# Designing a helical minibinder against a DUF4157 domain-containing protein

The site on this DUF4157 domain-containing protein, a bacterial target, posed a problem of mixed chemistry. Aromatic and aliphatic side chains lay among charged residues and exposed backbone. A binder had to cover the nonpolar surface while offering partners to any polar groups that it cut off from water. The structures and binding outcomes described here all came from computation, and none was measured in an experiment.

Target sequence: MNPIIALSVFLIGNGIIIPPYEHEFDLWDKTCQMVQEVYPCGEIKKPEIKDLSPEESLKYDGRYYGGDIIYINPAVTGGRLARAVFHEYIHYIQYAVGELELPGPLMQICWAEEQASAFTDVFIKEVLHGPANLIMGKGWWVDYPDCYFFYKPRIILIE

Starting binder sequence: GREIRRLLREIRRKQREQRRLLARYERGEVSAEEVEDLLMEIARVLRRAQNILGDDPEDREEYEELLDINQEGFSRYTELAFEKAR

The two are predicted to dock like this:
Amino acid sequence: MNPIIALSVFLIGNGIIIPPYEHEFDLWDKTCQMVQEVYPCGEIKKPEIKDLSPEESLKYDGRYYGGDIIYINPAVTGGRLARAVFHEYIHYIQYAVGELELPGPLMQICWAEEQASAFTDVFIKEVLHGPANLIMGKGWWVDYPDCYFFYKPRIILIE
Amino acid sequence: GREIRRLLREIRRKQREQRRLLARYERGEVSAEEVEDLLMEIARVLRRAQNILGDDPEDREEYEELLDINQEGFSRYTELAFEKAR
């Protein structure tokens, strides 16, 4: 079986602004609340968070390599941090429920990132109140750029 | 031009092959690796077509149709793969 291929959320461009986000509530509980209809989150143990390496922090806000640790760019804060943590929490949940034990790398990467980005788009809109023109396109699949041809671009409606 | 229409015909031919391969995959006759290899091959031709796609509305409409078919094929594959995992 293929090892888990690294999954990622890329850096937000300098011109994109996500409103300030207070960190007084547990993002794990919020993530679980948002996905509870799909995932049995009450049965899943919260993962650890560690710093993403300096090299990878040049390209990503977060990464997931499998197991019970997510990696987050130590330079991100506020809403950007919340976005990255949420996205990688979704990958950890996918792993915990066996959704990353898939028959091939195309499914592991393209399906897993599309599902995580769909949840993340909702989180950005409804929790972070991020800009409506933030486009979560198919270019996130650095290792599998052909994933673009398996999913339609999502259109984020203006509130 | 002639080059874009050649690519579009190639994509359509490969998509017919992909539908047959998915039927075999459902019956357990081929591996997920074989299905994914053809999906990736088709995606690469779609990229070549996208790179040279001009402003001809008939070509653009056909390209969009083929892109939709490709996305449906991948969706069917994922559905079958999850069913086999149950």

The binder had 86 residues, and every residue below with a higher number belongs to the target. Binder helices 2 and 3 lay across two target segments, one around L106 and M107 and the other running from P145 to K152. Each candidate was made from the running best and compared with it, and replacements were carried forward only when the prediction improved.

## The rim around target P103 to M107

The first candidate combined Y25F with E36D and was a poorer predicted binder than the starting design. E36, on helix 2, had rested against target G104 and L106 and formed hydrogen bonds to the backbone of L106 and M107. Aspartate, shorter by one methylene, kept the bond to L106 but lost the one to M107. Target P103 also lost its contact with binder A81 and a faint one with position 25. This pair alone could not show which replacement was responsible.

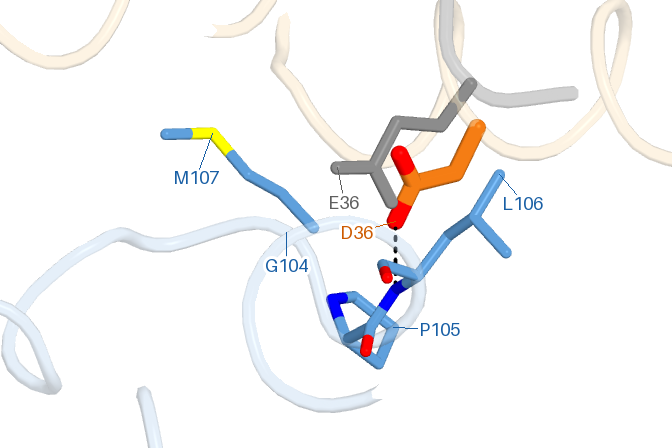
Binder E36D beside target G104, P105, L106 and M107, with the old side chain in gray, the new one in orange and target residues in blue. Dashes in these pictures mark polar contacts in a single prediction; a bond that most other predictions lack is treated as absent in the text.

With Y25F alone, predicted binding was essentially unchanged, and the starting design remained the running best. Y25, on helix 1, had only grazed target P103, and phenylalanine made no lasting contact. The hydroxyl appeared dispensable, which pointed to E36D as the likely cause of the previous loss.

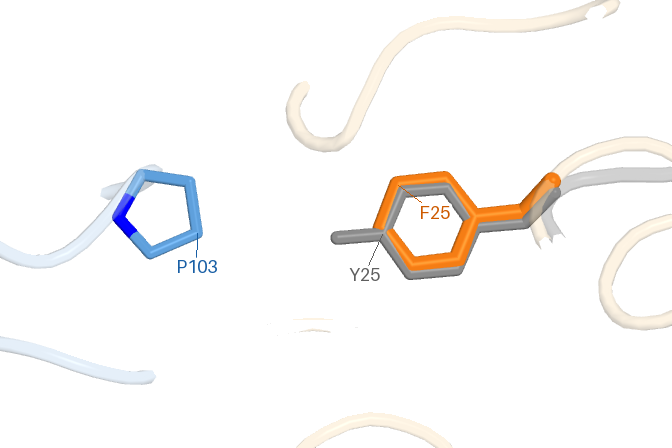
Binder Y25F near target P103.

## Helices 2 and 3 over target L106 and F150

F74E greatly reduced predicted binding. From helix 3, F74 had touched target L106, F150 and Y151, spanning both segments of the site. The glutamate candidate could not be placed reliably on the target, so its contacts were unknown. A carboxylate in such nonpolar surroundings would probably give up its water with little in return.

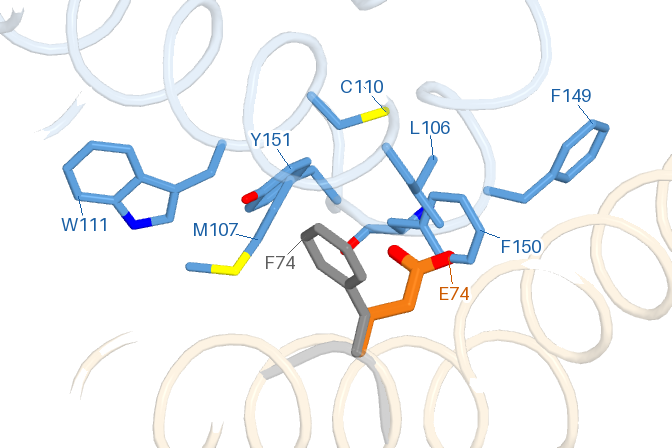
Binder F74E, laid onto the earlier design's pose, among target L106, M107, F150, Y151 and their neighbors.

The F74L candidate was also a much poorer predicted binder, and it too yielded no dependable complex. Leucine is nonpolar, so hydrophobicity alone seemed insufficient here. The space between target L106, F150 and Y151 may have required the reach and flat face of a ring.

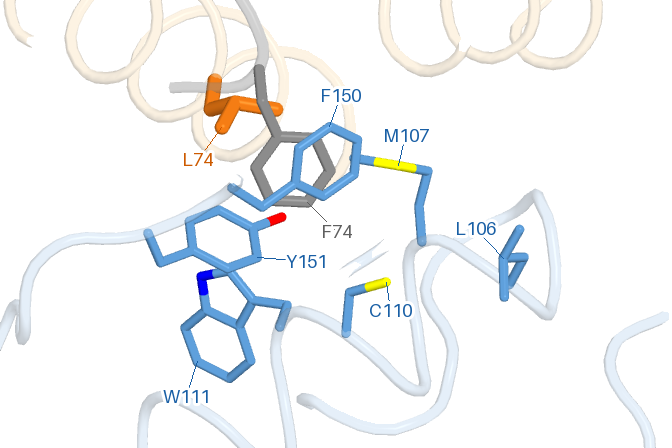
Binder F74L among target L106, M107, C110, W111, F150 and Y151.

Together, L39F and A85R improved predicted binding, and both entered the running best. On helix 2, L39 had touched target L106 and F150, whereas F39 met only F150, where one aromatic ring could lean on another. In the binder's terminal loop, A85 had lacked a stable partner, but the longer R85 formed a hydrogen bond to the backbone of target G98. Elsewhere, binder L67 gained contact with Y148 and Q50 lost contact with F149. Either replacement, or both, could have supplied the gain.

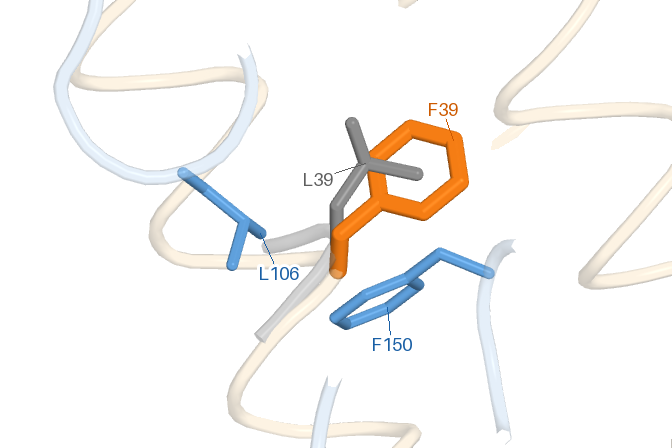
Binder L39F beside target L106 and F150.

## The charged residues of helix 2

R47K left predicted binding about the same and was not kept. Arginine had formed a salt bridge with target D146 while lying against F149, and lysine retained only the F149 contact. The salt bridge therefore seemed to contribute little, as is common when water competes for both charges.

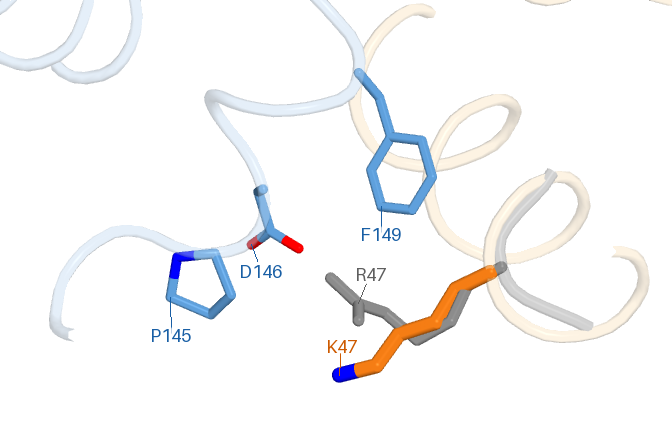
Binder R47K near target P145, D146 and F149.

E36I was expected to reduce affinity. Isoleucine only brushed target P103 and G104, and its hydrocarbon side chain could not reproduce the glutamate's hydrogen bonds to the L106 and M107 backbone. The losses extended further: binder M40 left D146, F74 left L106, and Q71 lost its bond to the Y151 backbone. E36 may thus have helped to position both helices.

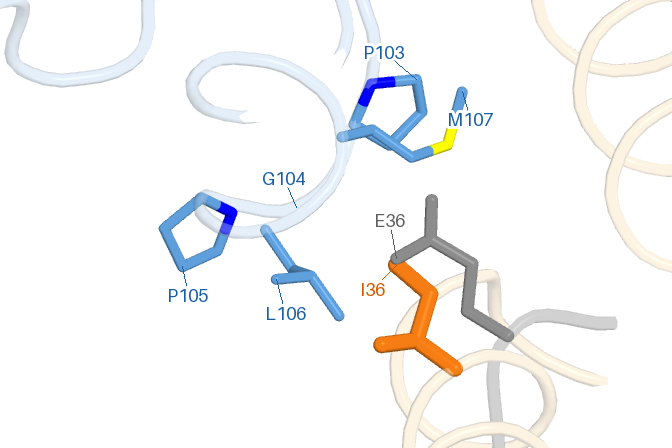
Binder E36I beside target P103, G104, P105, L106 and M107.

E36Y likewise gave a poorer predicted binder. Tyrosine lay against target G104 and M107 and kept a hydrogen bond to the L106 backbone, but the bond to M107 disappeared, as did the same contacts of M40, F74 and Q71. L106 and M107 sat at the start of a target helix, where backbone NH groups typically lack partners. A glutamate carboxylate could plausibly accept bonds from both, which neither aspartate nor tyrosine had managed.

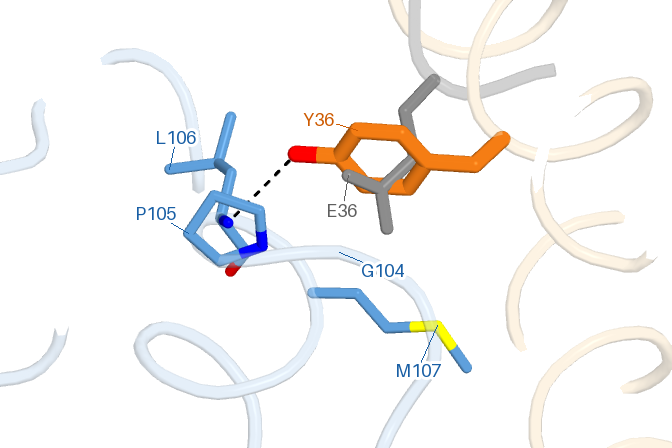
Binder E36Y beside target G104, P105, L106 and M107.

## Helix 3 beside target M107

Predicted binding was roughly unchanged when Y63M and Y77S were made together, and neither was carried forward. Y63 had skimmed target F149, and methionine found no regular partner. Y77 had rested on M107, which serine scarcely reached. Binder T78 gained a hydrogen bond to Y151, while A81 lost contact with M107. Neither tyrosine looked essential, although opposing effects of the two replacements could have cancelled.

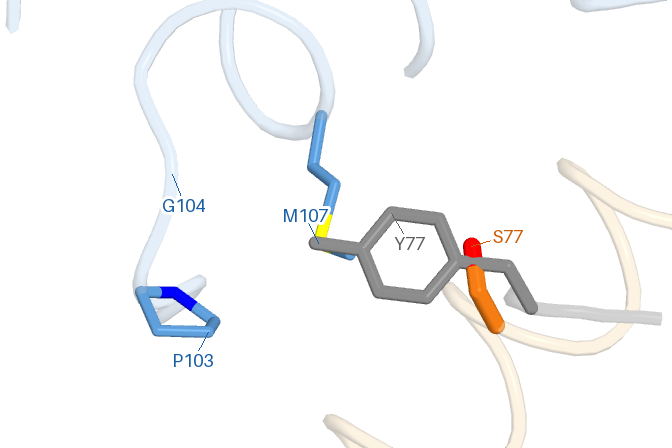
Binder Y77S near target P103, G104 and M107.

Y77A produced a better predicted binder, which became the running best. Alanine made only glancing contact with target M107, and A81 again lost that residue. However, binder T78 now touched L102 and bonded to Y151, and Q71 gained contact with F149. Removing the bulky ring may have let helix 3 settle more favorably. The T78 bond was unlikely to be the whole explanation, since it had also appeared in the Y77S and E36I candidates. Alanine's strong preference for helices, which serine lacks, may have contributed.

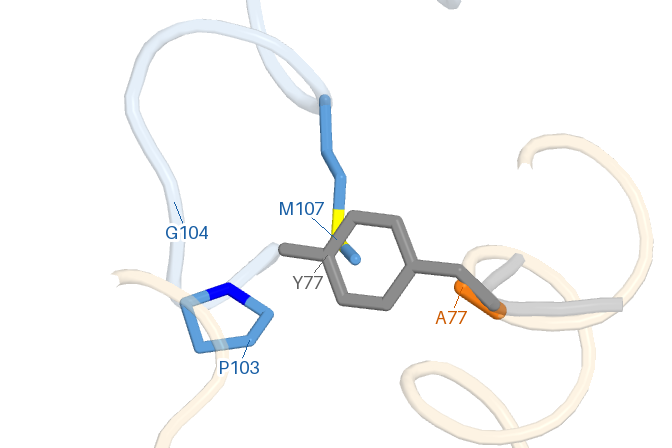
Binder Y77A near target P103, G104 and M107.

## The side chains surrounding target L106

F39L, which restored the starting leucine, reduced predicted binding. Leucine touched target L106 as well as F150, and binder F74 gained C110, but L67 and Q71 lost their contacts with Y148, and Q71 also left F149. Because R85 stayed in place, this candidate isolated a benefit of phenylalanine at position 39. It also showed that a side chain touching more target residues need not be the better one.

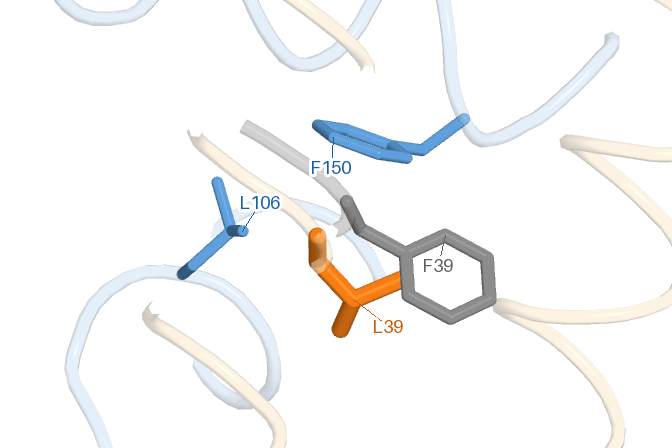
Binder F39L beside target L106 and F150.

The E36V candidate was a poorer predicted binder. Valine made only slight contact with target L106 and M107, the backbone hydrogen bonds were gone, and binder F74 again lost L106. As with isoleucine, a branched nonpolar side chain seemed a poor match for exposed backbone.

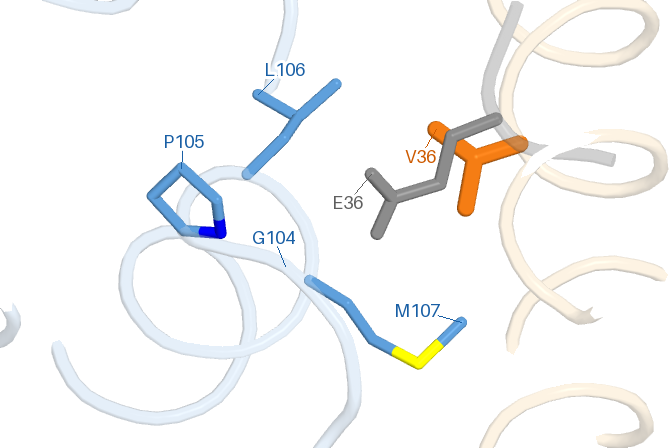
Binder E36V beside target G104, P105, L106 and M107.

F74L, now made in a binder carrying F39, A77 and R85, was expected to reduce affinity sharply. This time a complex could be modelled, and leucine touched the same target residues as phenylalanine: L106, M107, F150 and Y151. The contacts therefore did not explain the loss. One possibility was that leucine reached the same neighbors while filling the space between them less completely.

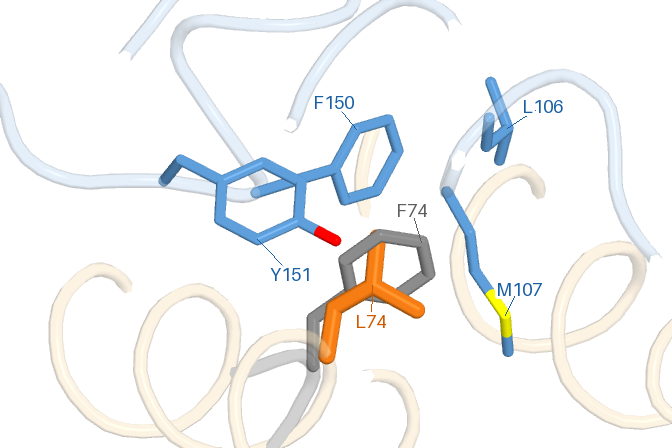
Binder F74L among target L106, M107, F150 and Y151.

Pairing E36A with A77V reduced predicted binding. A36 made no lasting contact with the target, while V77 restored a fuller contact with M107. Binder E72 lost a salt bridge with K152, and A81 lost P103. The two effects could not be separated, although removal of the glutamate's backbone bonds fitted the earlier results at position 36.

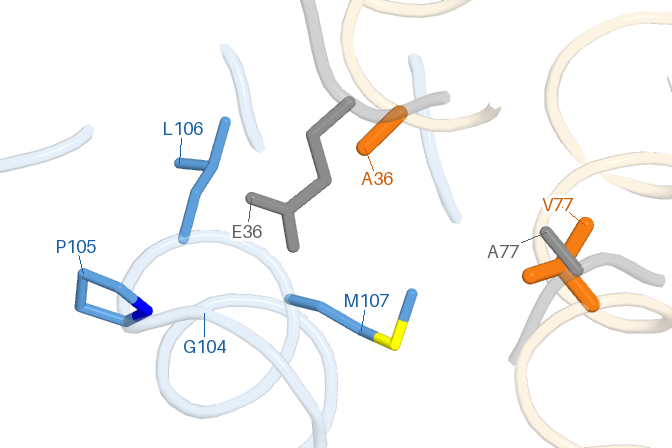
Binder E36A and A77V with target G104, P105, L106 and M107.

## The aromatic patch at target F149 and F150

With N70V, predicted binding was improved, and the candidate became the running best. On helix 3, N70 had formed a hydrogen bond to the backbone of target F149, whereas valine lay against F150. Neighboring Q71 took over the bond to F149 and added one to K152, giving up its bond to Y148. Binder F74 gained C110, while M40 lost F150 and L67 lost Y148. A reasonable inference was that valine gave F150 a nonpolar neighbor without leaving the F149 backbone unpaired.

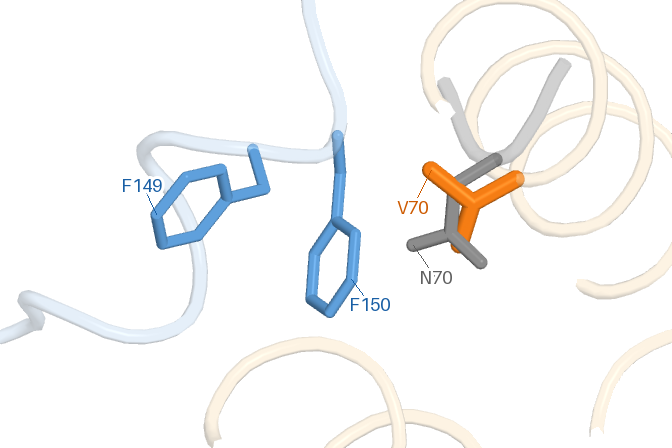
Binder N70V beside target F149 and F150.

A43E made a far poorer predicted binder. The small methyl group of A43, on helix 2, had fitted against target D146 and F150. No trustworthy complex emerged for glutamate, which would probably have crowded the ring and brought a negative charge close to the aspartate.

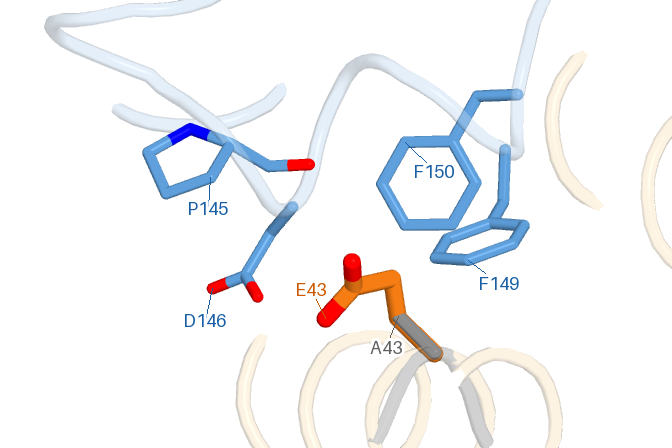
Binder A43E, laid onto the earlier design's pose, near target P145, D146, F149 and F150.

Predicted binding fell steeply with Q71M. Glutamine had lain along target F150, Y151 and K152 while bonding to the F149 backbone and to K152. The placement of the methionine candidate was too uncertain to interpret. Methionine is of similar length but lacks the amide that both donates and accepts hydrogen bonds, so those bonds probably mattered.

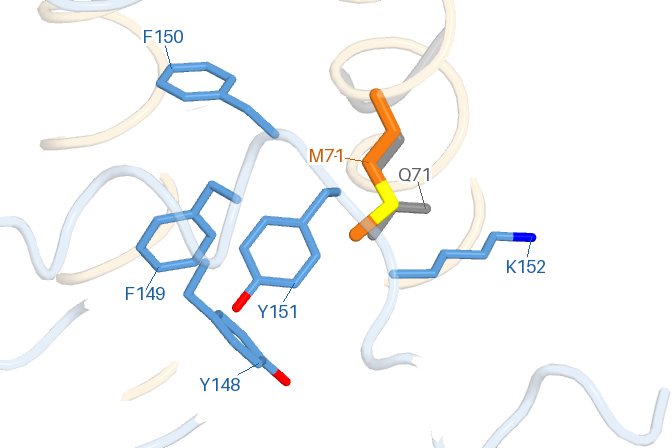
Binder Q71M beside target Y148, F149, F150, Y151 and K152.

F39L, repeated with V70 present, greatly reduced predicted binding. F39 had rested against target F150, but leucine now held no stable contact at all. Binder Q71 also lost its bond to K152, and A81 lost M107. The penalty was larger than before, suggesting that the arrangement around V70 relied more heavily on the ring at position 39.

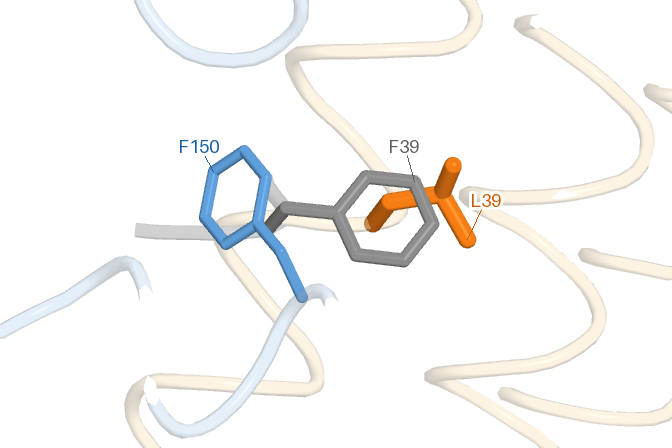
Binder F39L beside target F150.

## The interface as a whole

The best design overall carried L39F, N70V, Y77A and A85R. It was a far better predicted binder than the starting design, and its interface was modelled with confidence.

Final binder sequence: GREIRRLLREIRRKQREQRRLLARYERGEVSAEEVEDLFMEIARVLRRAQNILGDDPEDREEYEELLDIVQEGFSRATELAFEKRR

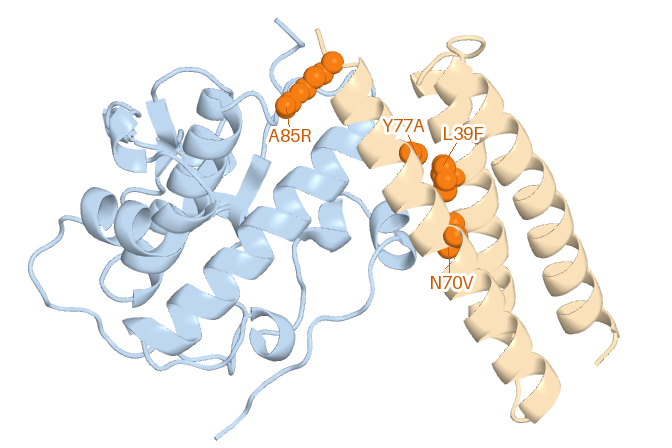
The whole final complex, with the target in pale blue, the binder in pale orange and the side chains that differ from the start as orange spheres.

The predictions favored a nonpolar center built around target F150. Binder F74 bridged that residue and the L106 segment, while F39 met it from helix 2, and leucine was an inadequate substitute at either position. Valine was preferred to asparagine at position 70. Glutamate was strongly disfavored both at position 74 and in place of the small A43.

Around this center, the predictions favored polar side chains able to pair with target backbone: glutamate at position 36 for L106 and M107, and glutamine at position 71 for F149. Shorter, aromatic or aliphatic substitutes for E36, and methionine for Q71, were the ones to avoid. The salt bridge from R47 appeared less important, and the contribution of R85 was never isolated. At position 77, alanine was preferred to tyrosine even though it touched the target less. Overall, the favored binder had aromatic rings in the middle, hydrogen bonds to backbone on either side, and little bulk at position 77 beside target M107.